Engineer: An aspartate on one of the target's helices meets four binder side chains at once. The target is a response regulatory domain-containing protein from a Dehalococcoidia bacterium, and the binder is a 69-residue minibinder.

Target sequence: MQEQRRVLVVGRDTDDMDTVTSTLEGSGYSVTGTLHDDIAIDLAASSEFDAILMADMTQKERTELRGEVLRKQPKIKVVQAEGPESVLTLLKQALR

Starting binder: MKLEELLKFAEYRAKKKKKKGYEVKSKEIEKKGEDVDIYIDVEKDGEKKTLIFLFRKNKNLSLIYEIEQ

What surrounds that aspartate?

Analyst: It is target D42, touched by F9, Y12, R13 and K16 on the binder's first helix. Nearby, target I39 and L43 offer a hydrophobic patch. All structures and binding effects here are computed estimates that experiments would have to confirm. Each trial is compared with the reference, the best design so far.

Engineer: Trial 1 is K59P, at a binder loop lysine with no stable target contact. What happens?

Analyst: Predicted binding is essentially unchanged, and the edit is dropped. The proline makes no lasting contact either, though binder K57 gains a salt bridge to target E25.

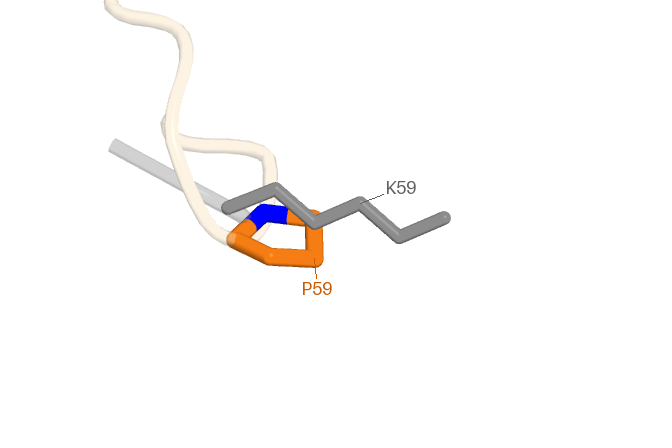
K59P has no target residue close enough to draw; close-ups show old side chains in gray, new ones in orange and target residues in blue. Each close-up shows one of several predicted models, with close polar atoms joined by dashes; only those that persist from model to model count as bonds in the text.

Engineer: Trial 2 combines F9K, Y12M and S62F. F9 rests against target I39, D42 and L43, Y12 against D42, A45 and S46, and S62 is free of the target.

Analyst: The set is predicted to diminish binding, and no reliable pose emerges. Putting a charge against a hydrophobic patch could be costly, but the three edits cannot be separated.

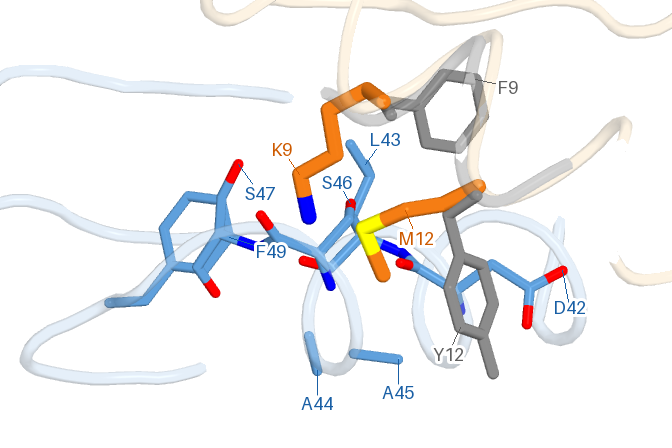
F9K and Y12M are shown with target D42, L43, A45 and S46.

Engineer: Trial 3 makes K8Q, F9L, N60L and L63F. Besides F9 on its patch, K8 grazes target S46, N60 grazes T21, and L63 has no regular partner.

Analyst: These are predicted to diminish binding sharply, leaving the binder's placement uncertain. Leucine may cover the patch less well than phenylalanine, though any of the edits could contribute.

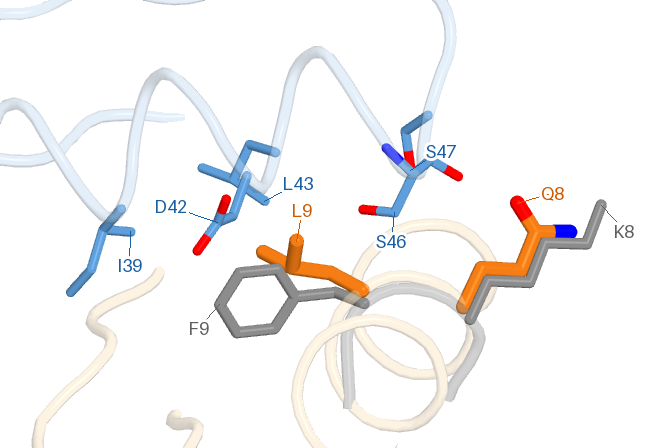
F9L and K8Q appear beside target I39, D42, L43 and S46.

Engineer: What about Y12V, R13F and K16P in trial 4? All three old residues touch target D42, R13 and K16 through salt bridges, and R13 also pairs with D38.

Analyst: Predicted binding holds about level, so the reference stays. The pose shifts: V12 loses contact, F13 lies on I39, D42 and L43, and P16 touches D42. Binder K17 pairs with D38 and N60 makes a backbone hydrogen bond to target V31, while M1 and E5 lose their partners. Gains and losses seem to cancel.

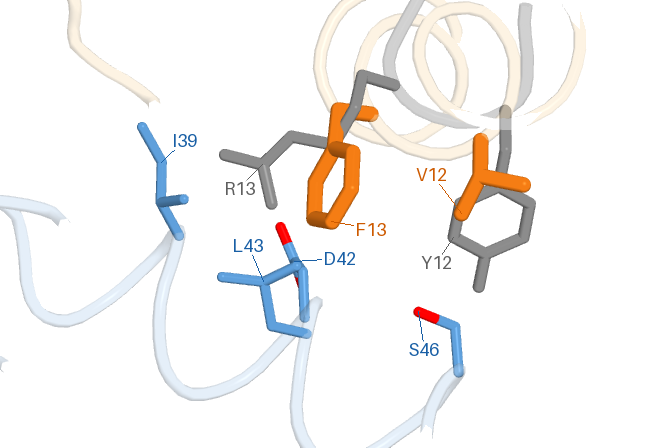
R13F and Y12V are drawn with target I39, D42, L43 and S46.

Engineer: Trial 5 brings E5H, S62T and I64L. E5 forms a salt bridge with target R6, and the other two have no persistent contacts.

Analyst: The combination is predicted to diminish binding and gives no dependable pose. Removing the charge opposite R6 is one possible cause, untested on its own.

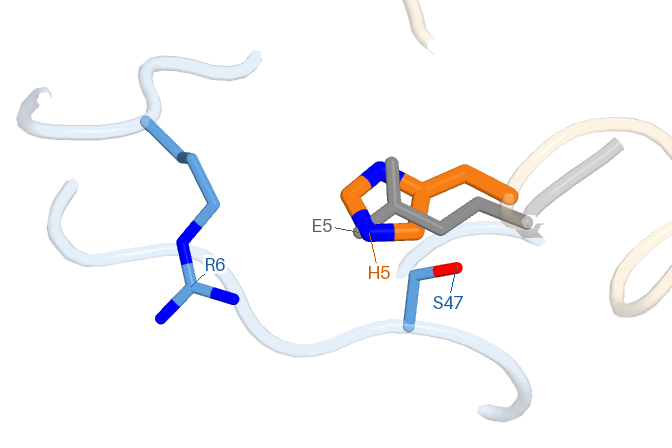
E5H is shown near target R6 and S47.

Engineer: Trial 6 is F9G, R13M and E66K. F9 covers the hydrophobic patch, R13 pairs with target D38 and D42, and E66 holds no steady contact.

Analyst: Here the edits are predicted to diminish binding, with the pose unresolved. Glycine removes the ring and methionine the positive charge, so the helix plausibly loses two kinds of grip.

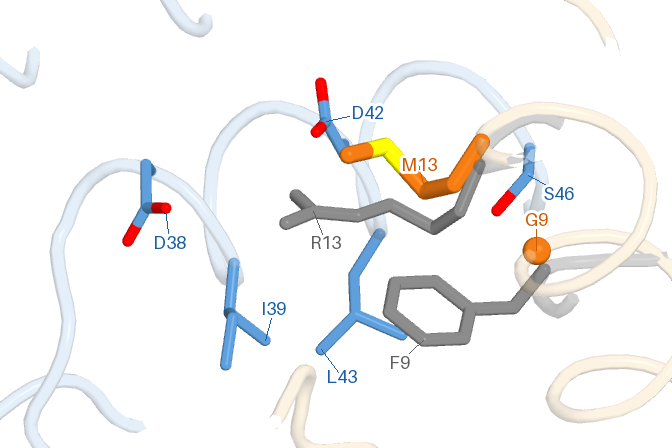
R13M and F9G appear with target D38, I39, D42 and L43.

Engineer: And E5N, F9Y and S62L in trial 7? E5 pairs with target R6, F9 sits on I39, D42 and L43, and S62 is unengaged.

Analyst: This group is predicted to diminish binding, and its docking is uncertain. Asparagine cannot form the salt bridge and tyrosine makes the ring more polar; either might matter.

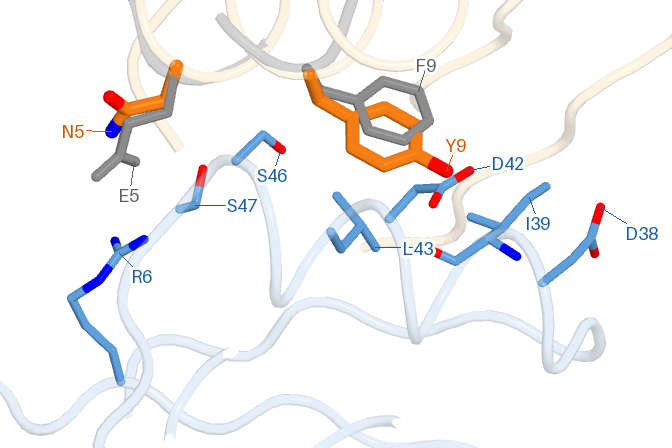
F9Y and E5N are drawn among target R6, I39, D42 and L43.

Engineer: Trial 8 changes the binder's fourth strand with N60Y, L61F and L63M. Only N60 reaches the target, brushing T21.

Analyst: The trio is predicted to diminish binding. No trustworthy pose results, and the sparse original contacts do not explain why.

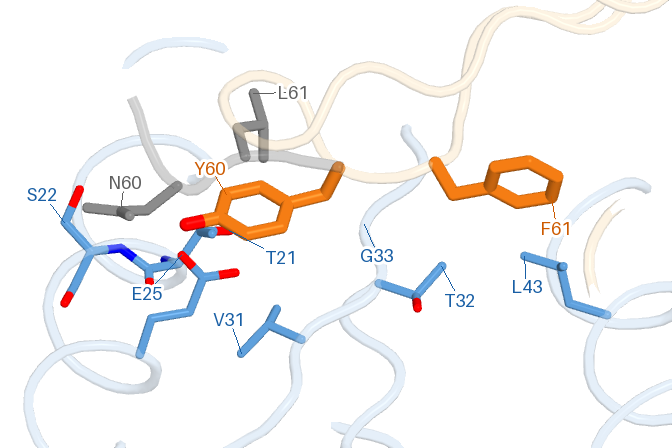
L61F and N60Y are shown with target T21, E25 and V31.

Engineer: Trial 9 makes K49L, N60S and L63Y. Again N60 just brushes target T21, while K49 and L63 have no stable contacts.

Analyst: Together they are predicted to boost binding greatly, and all three enter the new reference. The pose shifts, and the backbones of binder S60 and S62 hydrogen-bond to target V31. S60 also bonds to Q4 and touches S30. Y63 lies against M17, T21 and G33, with hydrogen bonds to D18 and T21. L49 remains off the target, and Y12 leaves A45 and S46. Pairing the two proteins' strands probably drives the gain, but no single edit can be credited.

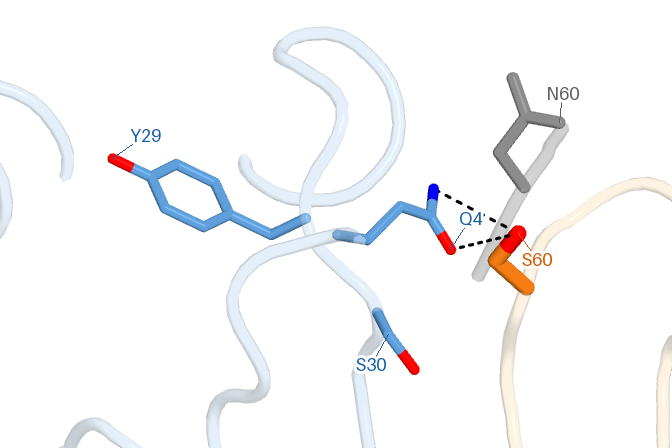
N60S appears beside target Q4, Y29 and S30.

Engineer: Trial 10 is L61F alone. L61 now nestles against target T21 and V31.

Analyst: Little changes in predicted binding, and leucine stays. The ring keeps both contacts and reaches E25, but binder K59 loses E25, and Y63 and E66 each lose a hydrogen bond. Extra bulk apparently trades one contact for another.

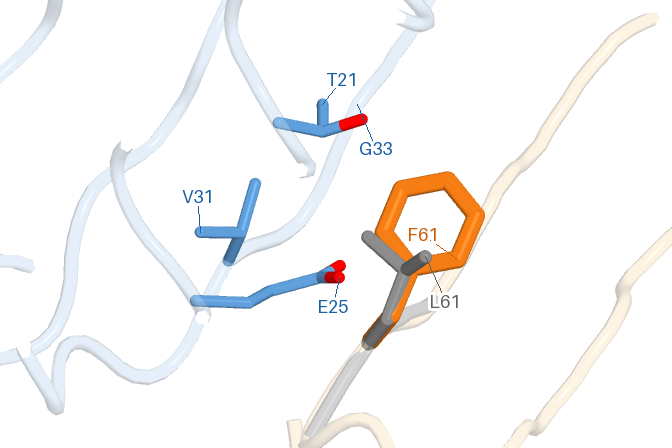
L61F is drawn with target T21, E25 and V31.

Engineer: Trial 11 is F9Y alone, at the ring lying on target I39, D42 and L43. What does one hydroxyl do?

Analyst: It is predicted to diminish binding severely, leaving no credible pose. With the edit isolated, the likely reading is that this site lacks room or a suitable partner for the hydroxyl.

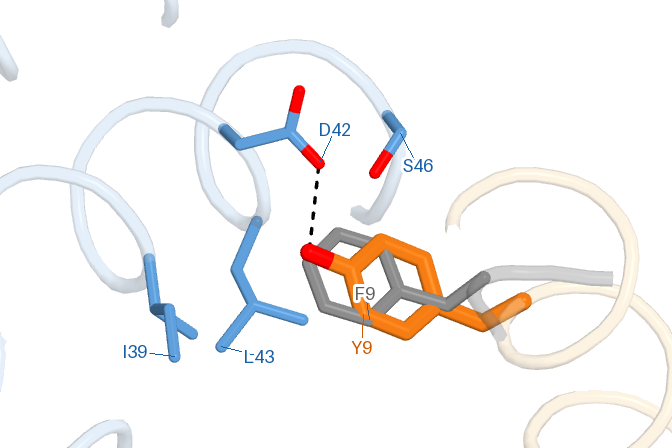
F9Y is shown against target I39, D42, L43 and S46.

Engineer: Trial 12 tries L61Q, replacing the leucine on target T21 and V31.

Analyst: The edit is predicted to diminish binding. Glutamine hydrogen-bonds to the T21 backbone and touches E25, but gives up V31. That neutral polar contact seems not to repay the packing that both leucine and phenylalanine provide.

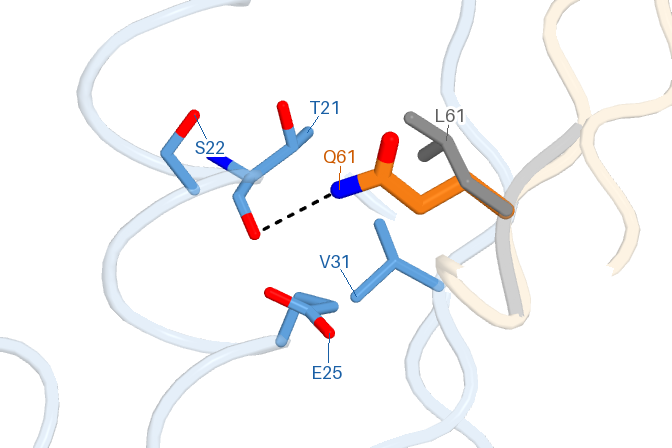
L61Q appears with target T21, S22, E25 and V31.

Engineer: Trial 13 combines F9V, K59I, I64L and E66R. F9 and I64 share target I39 and L43, and K59 touches E25. The I64 backbone bonds to G33 and T34. E66 bonds to H36 and touches I39, close to the like-charged D38.

Analyst: The four are predicted to diminish binding heavily, and the pose becomes unreliable. Any relief of repulsion near D38 may be outweighed by reshaping two side chains on the hydrophobic patch.

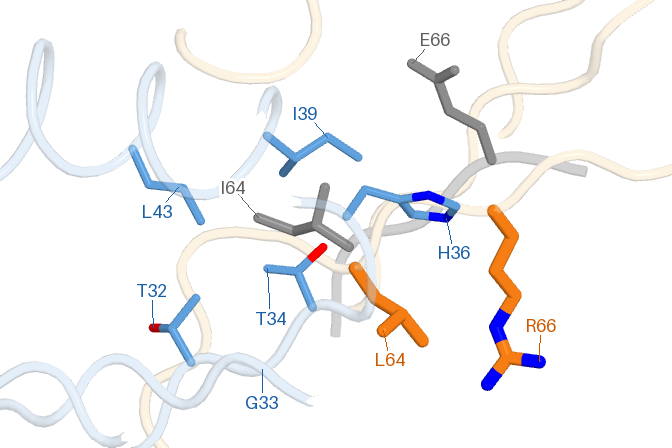
I64L and E66R are drawn with target G33, T34, H36, I39 and L43.

Engineer: Trial 14 is S62V. The serine's backbone pairs with target V31 and G33.

Analyst: This edit is predicted to boost binding and joins the reference. Valine keeps those bonds and adds packing on T32, while binder M1 moves its hydrogen bond from T32 to S30. Valine also favors strands, so it may steady the pairing. The earlier substitutions here came with other edits, before this pose formed, and are poor comparisons.

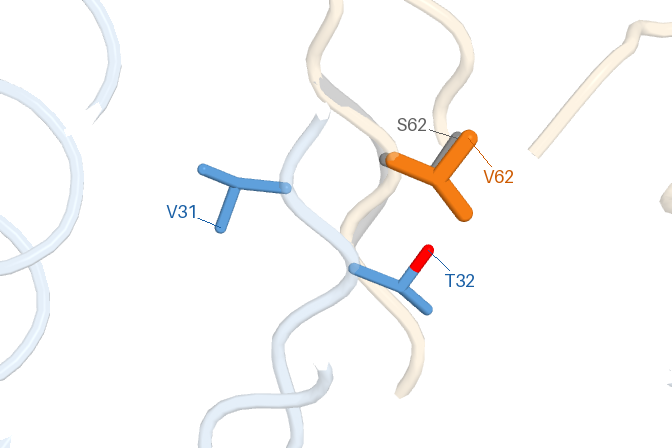
S62V is shown beside target V31 and T32.

Engineer: Trial 15 makes K2N, S60N, L61K and Y63L. K2 skims target R6, S60 bonds to Q4 and V31, L61 rests on T21 and V31, and Y63 on M17 and G33.

Analyst: As a group they are predicted to boost binding, and all four carry forward. N2 has no steady contact. N60 keeps the serine's bonds, adds one to the Y29 backbone and touches S30. K61 packs against and hydrogen-bonds to T21 and forms a salt bridge with E25, while L63 keeps the tyrosine's packing. That salt bridge, which glutamine could not make, may compensate for leaving V31, although the credit remains shared.

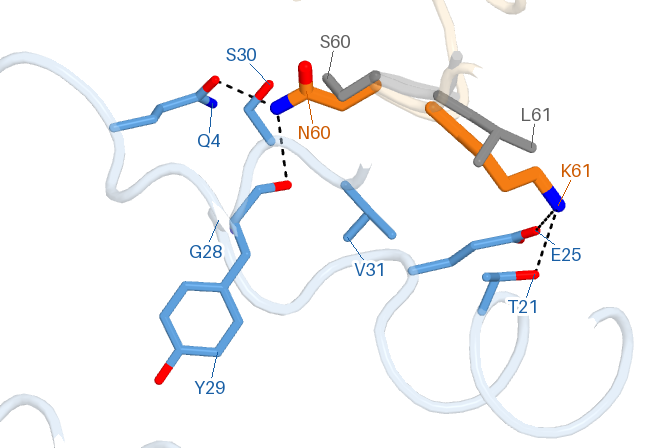
S60N and L61K appear with target Q4, T21, E25, Y29, S30 and V31.

Engineer: Trial 16 is I64V. The isoleucine touches target I39 and L43, with backbone bonds to G33 and T34.

Analyst: Predicted binding barely moves, so isoleucine stays. Valine loses L43 but retains I39 and both bonds, which suggests that the lost methyl group matters little.

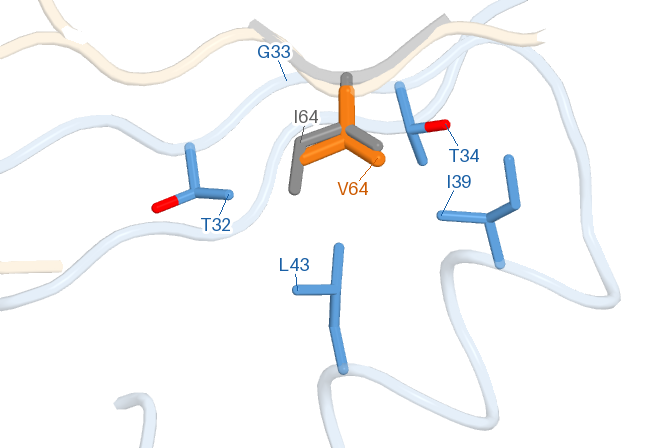
I64V is drawn with target G33, T34, I39 and L43.

Engineer: Trial 17 brings F9L, G46N and K59G. F9 contacts target I39, D42 and L43, G46 sits in a loop with no target partner, and K59 leans on E25.

Analyst: They are predicted to diminish binding substantially. L9 misses I39, N46 finds no partner, and G59 scarcely reaches E25. Binder K61 loses its salt bridge, V62 leaves T32, and Y65 leaves L35. A smaller anchor and a more flexible loop may both loosen the interface.

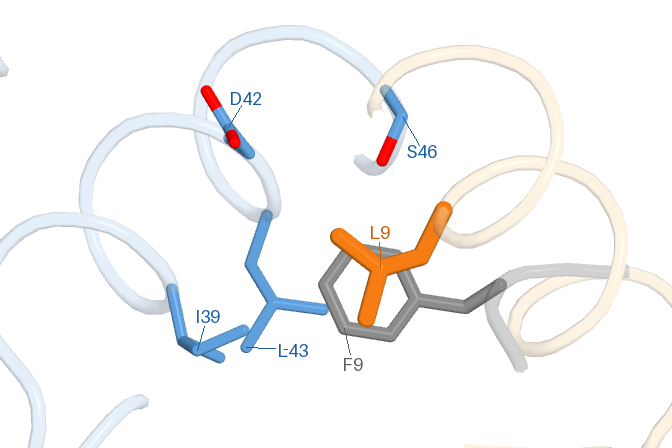
F9L is shown with target I39, D42, L43 and S46.

Engineer: Which design comes out best overall?

Analyst: The one from trial 15, with a confidently modelled interface and far better predicted binding than the start. Its net edits are K2N, K49L, L61K and S62V, since positions 60 and 63 return to their original residues.

Final binder: MNLEELLKFAEYRAKKKKKKGYEVKSKEIEKKGEDVDIYIDVEKDGEKLTLIFLFRKNKNKVLIYEIEQ

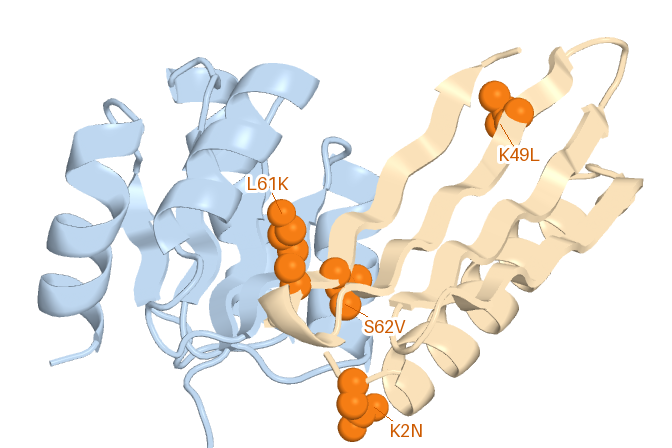
The final complex shows the target in pale blue, the binder in pale orange and side chains that differ from the start as orange spheres.

Engineer: So what does this target want from a binder?

Analyst: The predictions favor a helix over target I39, D42 and L43, alongside a strand paired with target V31 to T34. On the helix, they favor phenylalanine at binder position 9. Every variant replacing it fares worse, though only tyrosine is tried alone. The best design also keeps E5 opposite target R6, and R13 and K16 by the aspartates, although those salt bridges can be traded for other contacts.

On the strand, the predictions favor valine at 62 against target T32, and isoleucine or valine at 64 against I39. Position 61 suits either a hydrophobic side chain on V31 or, in the best combination, lysine reaching E25. A small polar residue at 60 serves Q4, and leucine or tyrosine at 63 covers M17. The changes they disfavor are a hydroxyl on the F9 ring, glutamine at 61, and combinations that shrink the F9 anchor.